Edits to a minibinder against a DUF294 domain-containing protein

A tyrosine on a helix near the target's C-terminus marks the site considered here, a mostly helical surface of the DUF294 domain-containing protein from Insolitispirillum peregrinum. The binder is a helical minibinder of 79 residues. All structures and outcomes described below are predicted by a structural model and have not been verified by measurement.

Target sequence: MSNRNPSLDGLMRNYGWAVHDFQRLANSVSLLVASLETFDDLVAPNFYTDVDTLVNLRPTSPAARRLLDEMSDEDRLTLRKLKKTRDDLMYRFFLDNKINADASAVPSAVLEKLGTAQREIDAGNAVLNRLYQALAAQV

Starting binder sequence: DDDDRRTFAALARYAQKIEARQRRRRADRGDDDSEQSDLEDNQITFAVKVVYAVAEKKNLSEDEAEALLRKFLAFLGLV

Predicted structure:
């Protein structure tokens, strides 16, 4: 008899994929920020950034202003939600959704919270993809 | 101007190699999510254009431009 619930194993895999996907999103943000630093005559790009850097970006240089001009209010809202998505996934998910290893099933509400987080990450990637396309056309 | 053409060609050749490698890796994994594939291709295109523009602005050599592109792509996990 297994000591671990198979649906719990599925939850853990999907949680891992969500964290993986968020890390890729953070890398995508870092590429945009690195391009700004490179255009602003910085010698070495800073690759250790996160969605916070883009959400808090100020129009302090021509490159930063161009990036901000490509972002709609809806885009900014999408990116702002990702700060909470990250914090919920990384720091709160298992505290707020207590999972017992002996549980017979994962509650559907927990699966839905993870699905919502994944959809928010996907929406963030769609914003970044549009920004890559728009900025590539300008350079 | 001939230096700019050589630099762009070098960056494009390197990017094409990386794109081909990523297509093979995605095929080997059975990963055919077209949205994620589009994002990777757009990231590579963006990186090439940014590096080329910076190379022109800062008078980077071909080797310096390739090194910079390699840094961007390595950060994305593509090299």
């Amino acid at each position: 008899m297994s000591n671990r619930n198979p649906s719990l194993d599925g939850l853990m895999r999907n949680y891992g994929w969500a964290v993986h996907d968020f890390q890729r999103l953070a890398n995508s943000v870092s590429l945009l920020v690195a391009s700004l630093e490179t255009f602003d005559d910085l010698v070495a790009p800073n690759f250790y950034t996160d969605v916070d850097t883009l959400v808090n970006l100020r129009p302090t240089s021509p490159a930063a202003r161009r990036l901000l001009d490509e972002m709609s209010d809806e885009d900014r809202l999408t990116l702002r939600k990702l700060k909470k998505t990250r914090d919920d996934l990384m720091y709160r998910f298992f505290l707020d959704n207590k999972i017992n290893a002996d549980a017979s099933a994962v509650p559907s509400a927990v699966l839905e919270k993870l699905g919502t987080a994944q959809r928010e990450i996907d929406a963030g990637n769609a914003v970044l993809n549009r920004l890559y396309q728009a900025l590539a056309a300008q350079v | 101007d001939d230096d700019d053409r050589r630099t762009f060609a070098a960056l494009a050749r390197y990017a094409q190699k990386i794109e081909a490698r990523q297509r093979r890796r995605r095929a080997d994994r059975g990963d055919d999510d077209s949205e994620q594939s589009d994002l990777e291709d757009n990231q590579i295109t963006f990186a090439v254009k940014v590096v080329y523009a910076v190379a022109e602005k800062k008078n980077l050599s071909e080797d310096e431009a390739e090194a910079l592109l390699r840094k961007f792509l390595a950060f994305l996990g593509l090299v």

Each variant is made from, and compared with, the best design so far, called the reference. Edits always refer to the binder, and the starting design is the first reference.

If N42M, K57R and G77L are made together, binding to the target is likely to be far better. On the binder's second helix, Met42 gives up the hydrogen bond of Asn42 to target Asn129 and lies against target Tyr132 and Gln133. Farther along, Lys57 only grazes target Phe39, whereas Arg57 hydrogen-bonds to its backbone. Position 77, in a loop, makes no lasting contact before or after. Binder Gln43 also gains a hydrogen bond to target Tyr132, and binder Phe46 and Val50 reach target Val139. The gain cannot be assigned to one edit, and all three enter the reference.

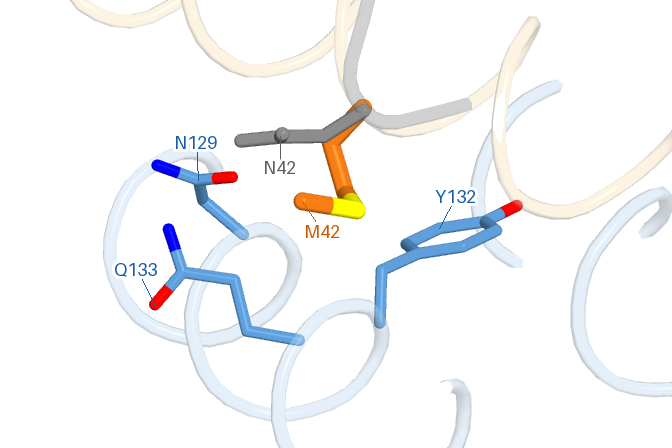
N42M beside target Asn129, Tyr132 and Gln133, with the old side chain in gray, the new one in orange and the target's residues in blue. In every panel, a dashed line is a polar contact in that particular model; the text counts only contacts that most of the models share.

Binding-wise, the variant with D2E, D33N and Q43A is predicted to be impaired. Position 2 stays clear of the target, and Asn33, in a loop, gains a hydrogen bond to target Asp122. On the second helix, Gln43 hydrogen-bonds to target Ser28 and Tyr132 and touches target Leu31, while alanine retains only some packing on Tyr132. This loss is a plausible cause, although the variant does not isolate it. The reference stands.

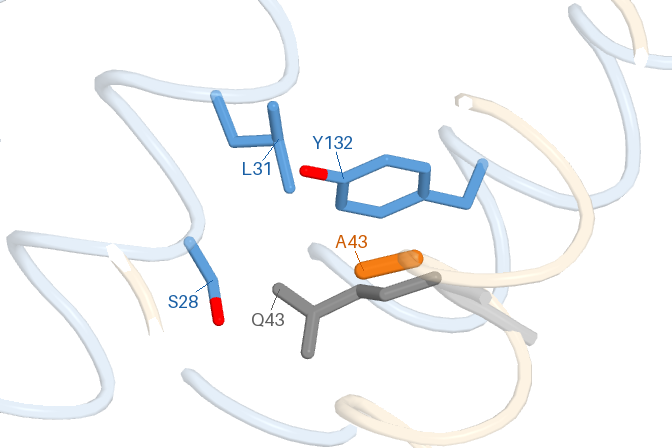
Q43A with target Ser28, Leu31 and Tyr132.

The computed effect of V54I on binding is strongly detrimental. Both side chains rest on target Thr38, but binder Phe46 loses touch with target Leu32 and Val139, and binder Lys49 loses its hydrogen bond to the backbone of target Ala136. The extra methylene group may not fit, displacing the second helix at a distance from the edit. Valine is retained.

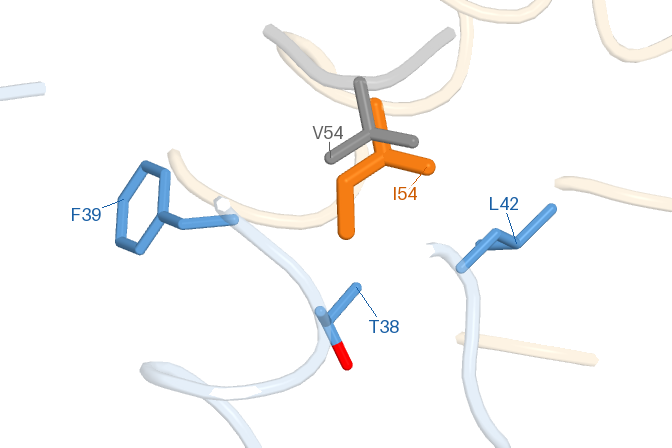
V54I with target Thr38, Phe39 and Leu42.

Following Q22D, the target is expected to be bound worse than by the reference. Gln22, on the first helix, only brushes target Arg24, and aspartate makes no persistent contact. Binder Gln43 loses its hydrogen bond to target Tyr132, and binder Leu78 leaves target Arg24. The local contacts do not explain these shifts, and the edit is dropped.

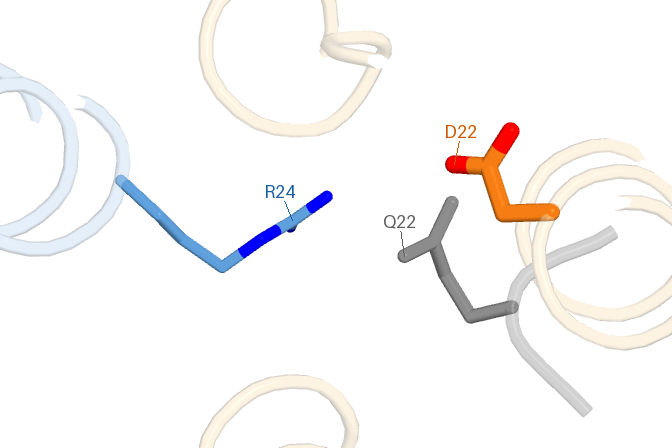
Q22D with target Arg24.

With E40Y under evaluation, the resulting design is predicted to be a looser binder than the reference. Glu40, on the second helix, forms a salt bridge with target Arg24. Tyrosine hydrogen-bonds to that arginine and lies against it, but offers no opposite charge and is much bulkier, either of which may count against it. Glutamate stays.

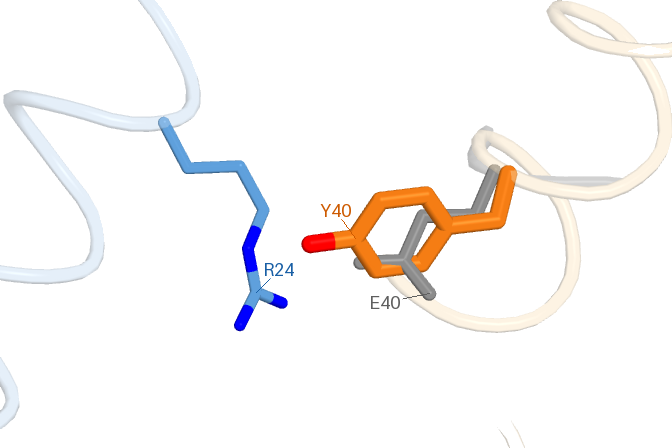
E40Y with target Arg24.

If M42R and K58N are made, binding is likely to be comparable to that of the reference. Arg42 keeps methionine's packing on target Tyr132 and Gln133 and adds hydrogen bonds to target Asn129 and Gln133. Near the end of the same helix, Asn58 touches target Leu42 but forfeits the salt bridge from Lys58 to target Asp41. A gain and a loss may cancel, or both may be minor. Neither edit is carried forward.

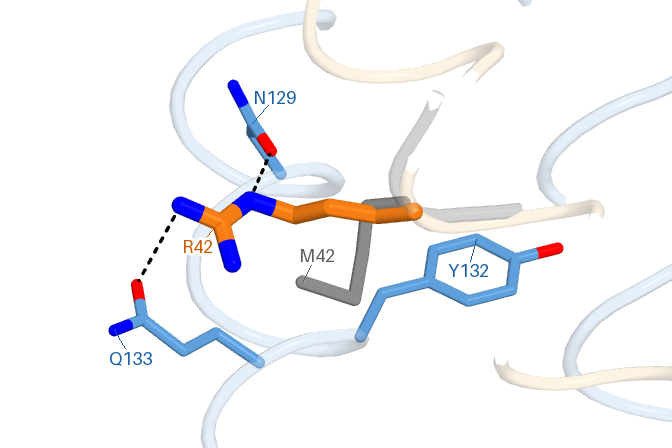
M42R with target Asn129, Tyr132 and Gln133.

The variant with R25D and V54Y is, in terms of predicted binding, severely impaired. The model cannot place it on the target with confidence, so its contacts are unknown. In the reference, binder Arg25 on the first helix lies near the like charge of target Arg24, which an aspartate might be expected to suit. Val54 sits against target Thr38, where even isoleucine fares badly, so the large tyrosine is the likelier, though unproven, cause. Both edits are discarded.

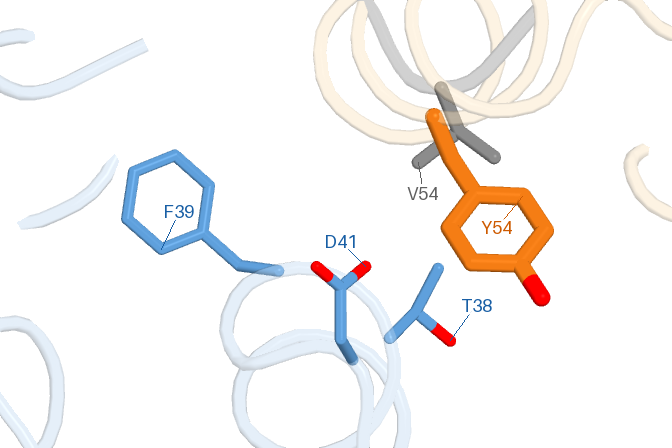
V54Y with target Thr38, Phe39 and Asp41.

The modelled effect of Q36L on binding is favorable. Both glutamine and leucine at this second-helix position lie against target Arg24. Leucine may better suit the nonpolar stem of the arginine, and it also tends to stabilize helices. Binder Arg25 no longer sits close to that positive charge, and the improvement comes despite the loss of the salt bridge from binder Glu40 to it. This variant becomes the reference.

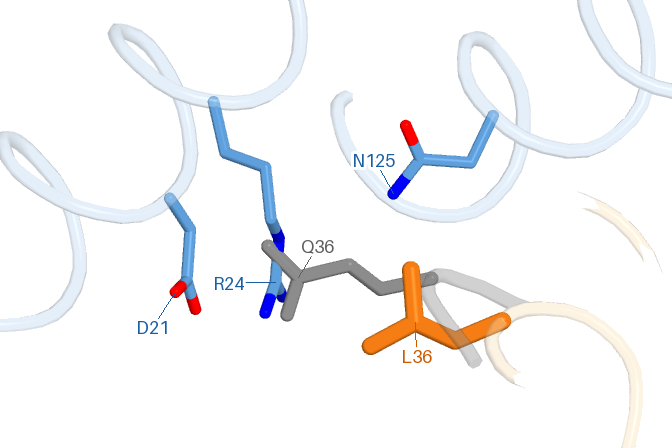
Q36L with target Asp21, Arg24 and Asn125.

Following D31H and E40I, the model has the target bound far worse than by the reference. In the loop before the second helix, Asp31 has no stable contact, whereas His31 touches target Gln118 and hydrogen-bonds to target Asp122. Ile40 packs against target Arg24, which Glu40 now scarcely reaches. At the binder's C-terminus, Leu78 comes away from target His20 and Arg24, while Val79 meets target Gln23 and Arg24. The new contacts may come at the price of a poorer overall fit, but the two edits cannot be separated. Neither is kept.

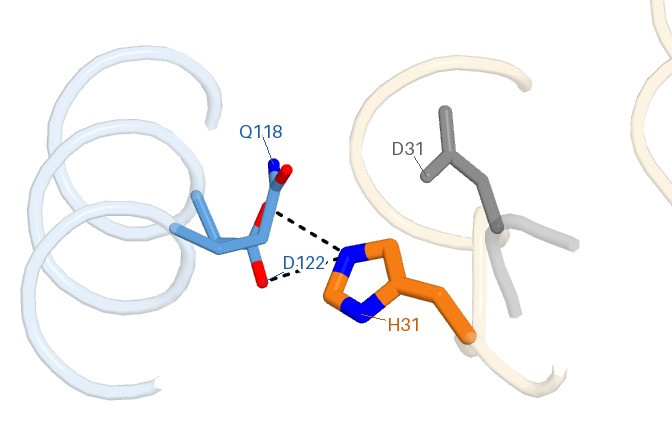
D31H with target Gln118 and Asp122, the old binder being superimposed on the new pose.

When K49M and K58R are evaluated together, the result is a looser predicted binder than the reference. Lys49, midway along the second helix, hydrogen-bonds to the backbone of target Ala136 and touches target Val139. Methionine preserves the Val139 contact but has no side-chain donor for that bond. Arg58 maintains the salt bridge to target Asp41, and binder Arg57 joins it. Hydrogen bonds from binder Gln43 to target Tyr132 and from the backbone of binder Phe75 to target Asn27 also disappear. The reference is unchanged.

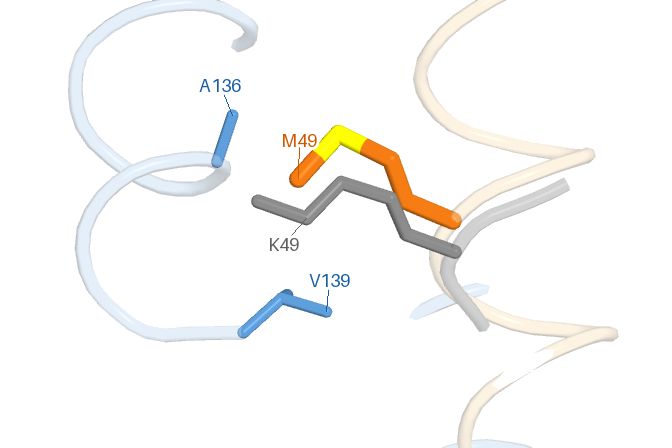
K49M, from the variant that includes K58R, with target Ala136 and Val139.

If K49M is made alone, binding is likely to be far poorer. Met49 lies against target Ala136 and Val139, again without the backbone hydrogen bond. Binder Leu78 loses target His20 and Arg24, while binder Glu40 regains its salt bridge to Arg24. Because Ala136 is near the C-terminal end of a target helix, where backbone carbonyls are exposed, the lysine probably supplies a positively charged cap that nonpolar packing cannot replace. Lysine is retained.

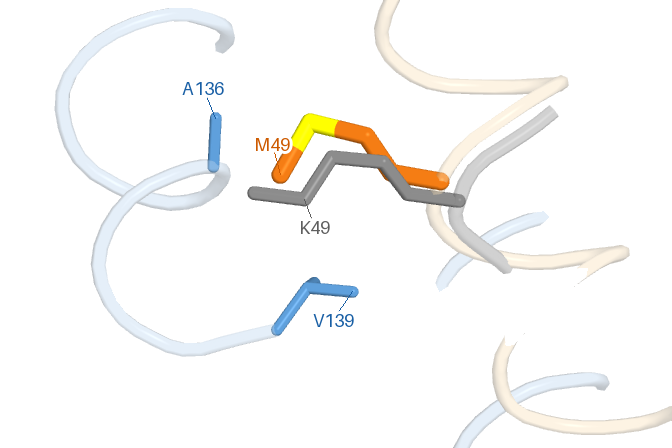
K49M as a single edit, with target Ala136 and Val139.

Binding-wise, the variant with D31H, D38T and K49M is modelled as impaired. His31 only skims target Asp21, and Thr38 on the second helix settles against target Asn129, which Asp38 hardly reaches. Met49 once more lacks the bond to target Ala136. Binder Leu36 also leaves target Arg24, and binder Gln43 loses its hydrogen bond to target Tyr132. The decline is smaller than with K49M alone, for reasons the contacts do not reveal. None of these edits is adopted.

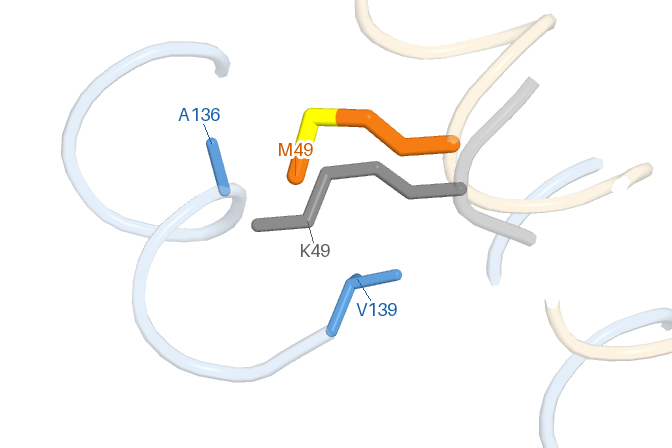
K49M, from the variant that includes D31H and D38T, with target Ala136 and Val139.

The predicted effect of L36D, M42L and F75A together is strongly detrimental. Binder Asp36 forms a salt bridge with target Arg24 but also approaches the like charge of target Asp21. Binder Leu42 packs much as methionine does, adding target Asn129. On the third helix, Phe75 spreads across target Asn27, Ser30, Leu31, Phe47 and Tyr48, whereas alanine keeps only the Phe47 contact and the backbone hydrogen bond to Asn27. Removing the ring and introducing repulsion may both contribute. The reference stands.

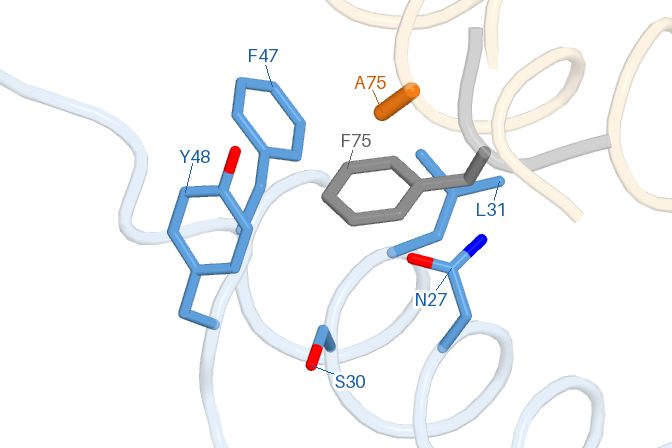
F75A with target Asn27, Ser30, Leu31, Phe47 and Tyr48.

Following Q43A alone, the target is predicted to be bound far worse than by the reference. As before, alanine touches target Tyr132 but loses the hydrogen bonds to it and to target Ser28, along with the contact with target Leu31. Binder Leu78 also leaves target His20 and Arg24. This variant isolates the edit and suggests that the glutamine amide matters because it bridges polar groups on two target helices. Glutamine stays.

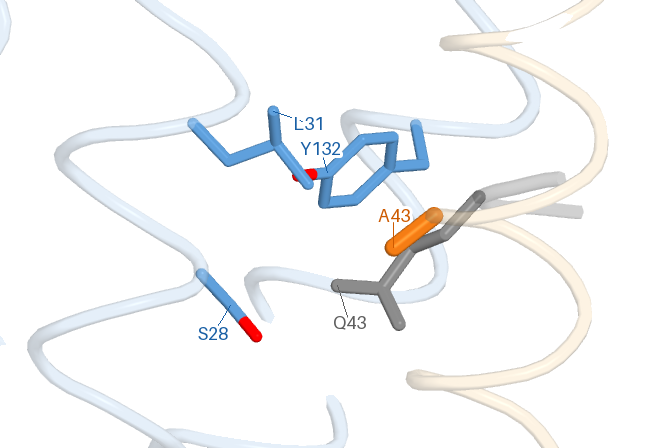
Q43A as a single edit, with target Ser28, Leu31 and Tyr132.

With F46M, K71I and L76T under evaluation, the design is expected to be a far looser binder than the reference. No reliable placement on the target emerges. In the reference, binder Phe46 on the second helix fills a largely nonpolar pocket formed by target Leu32, Ser35, Leu36, Tyr132, Leu135, Ala136 and Val139. On the third helix, Lys71 rests on target Phe47 and Leu76 only grazes target Leu31. Exchanging the rigid ring for a flexible methionine is the most plausible cause, but it is not tested separately. All three edits are dropped.

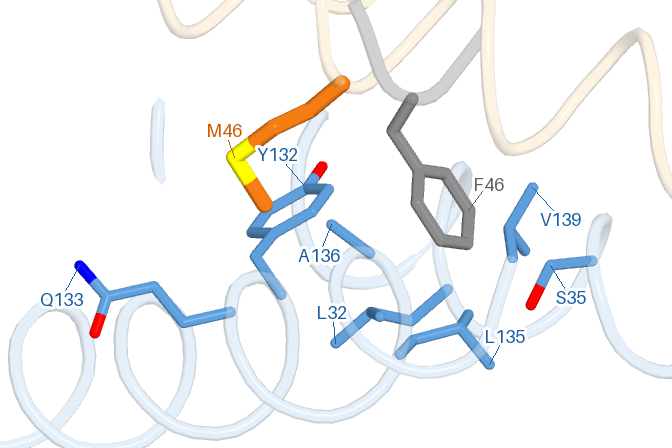
F46M with target Leu32, Ser35, Tyr132, Gln133, Leu135, Ala136 and Val139.

If A53K is made, binding is likely to be much poorer. Ala53, on the second helix, lies against target Phe39, and lysine does too. Binder Phe46 loses contact with target Leu36, while binder Lys49 gains a hydrogen bond to the backbone of target Val139. A long, charged side chain probably fits poorly in this close, nonpolar spot and shifts the helix. Alanine is retained.

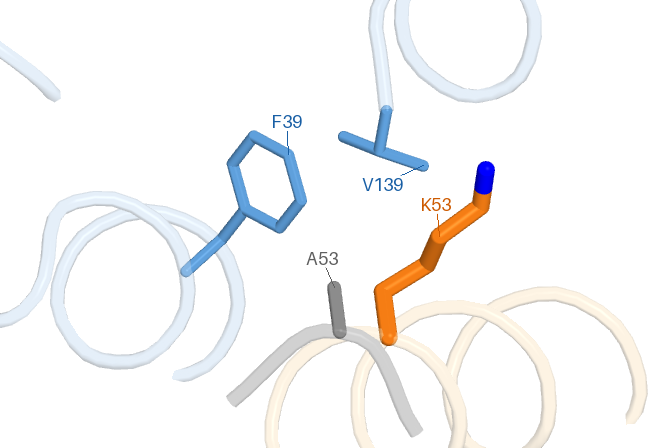
A53K with target Phe39 and Val139.

In predicted binding, the variant with E35T and M42N is improved. Early in the second helix, Glu35 touches target Ala126, and threonine extends that packing to target Asn125. Asn42, the starting residue, trades methionine's packing on target Tyr132 and Gln133 for a hydrogen bond to target Asn129, which also gains one with the backbone of binder Leu39. The credit cannot be divided between the edits, but methionine is evidently dispensable in this setting. Both enter the reference.

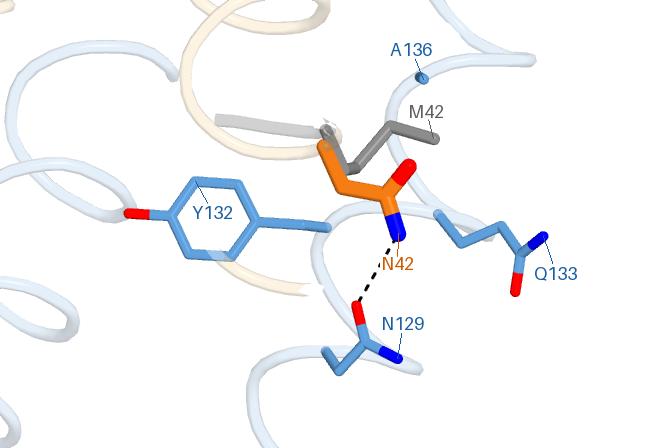
M42N with target Asn129, Tyr132, Gln133 and Ala136.

The computed effect of T35S on binding is about neutral. Serine lacks threonine's methyl group and makes no sustained contact with target Asn125 or Ala126, which suggests that this packing contributes little. The reference keeps threonine.

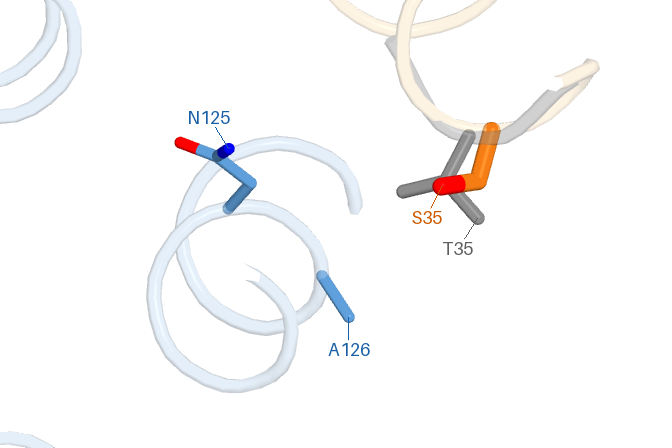
T35S with target Asn125 and Ala126.

The best design overall is therefore the reference that carries E35T, Q36L, K57R and G77L, with position 42 back at asparagine. It is predicted to bind far better than the starting design, and its interface is modelled with confidence.

Final binder sequence: DDDDRRTFAALARYAQKIEARQRRRRADRGDDDSTLSDLEDNQITFAVKVVYAVAERKNLSEDEAEALLRKFLAFLLLV

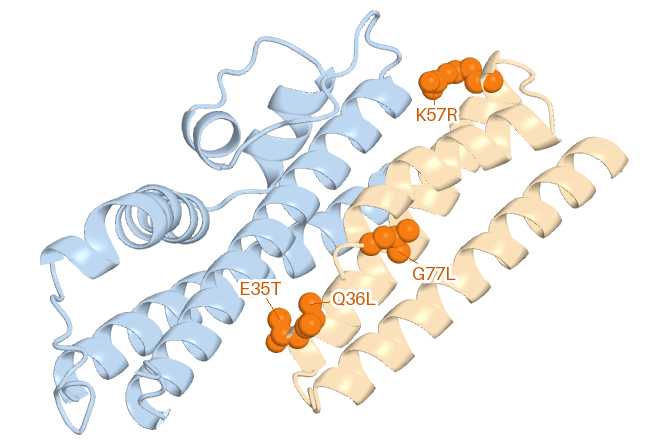
The whole final complex, with the target in pale blue, the binder in pale orange and the side chains that differ from the start as orange spheres.

The predictions favor a binder whose second helix fits closely against the target and is held by well-placed polar groups. The clearest preferences, from single edits, are for binder Gln43 bridging target Ser28 and Tyr132, binder Lys49 bonding to the backbone of target Ala136, and small nonpolar residues, binder Ala53 and Val54, against target Phe39 and Thr38. Leucine is favored over glutamine at binder position 36, beside target Arg24.

The favored design also places binder Phe46 in the pocket beside target Tyr132 and binder Phe72 and Phe75 over target Leu31 and Phe47, while binder Arg57 and Lys58 meet the target backbone at Thr38 and Phe39 and the side chain of target Asp41. These rest on contacts or combined edits, so their individual worth is less certain. Binder positions 35 and 42 appear more tolerant. The predictions argue against enlarging binder position 53 or 54, removing the hydrogen-bonding groups at 43 or 49, and introducing aspartate at 22 or tyrosine at 40. Added contacts do not by themselves make a variant better, and several that gain them are predicted to bind worse.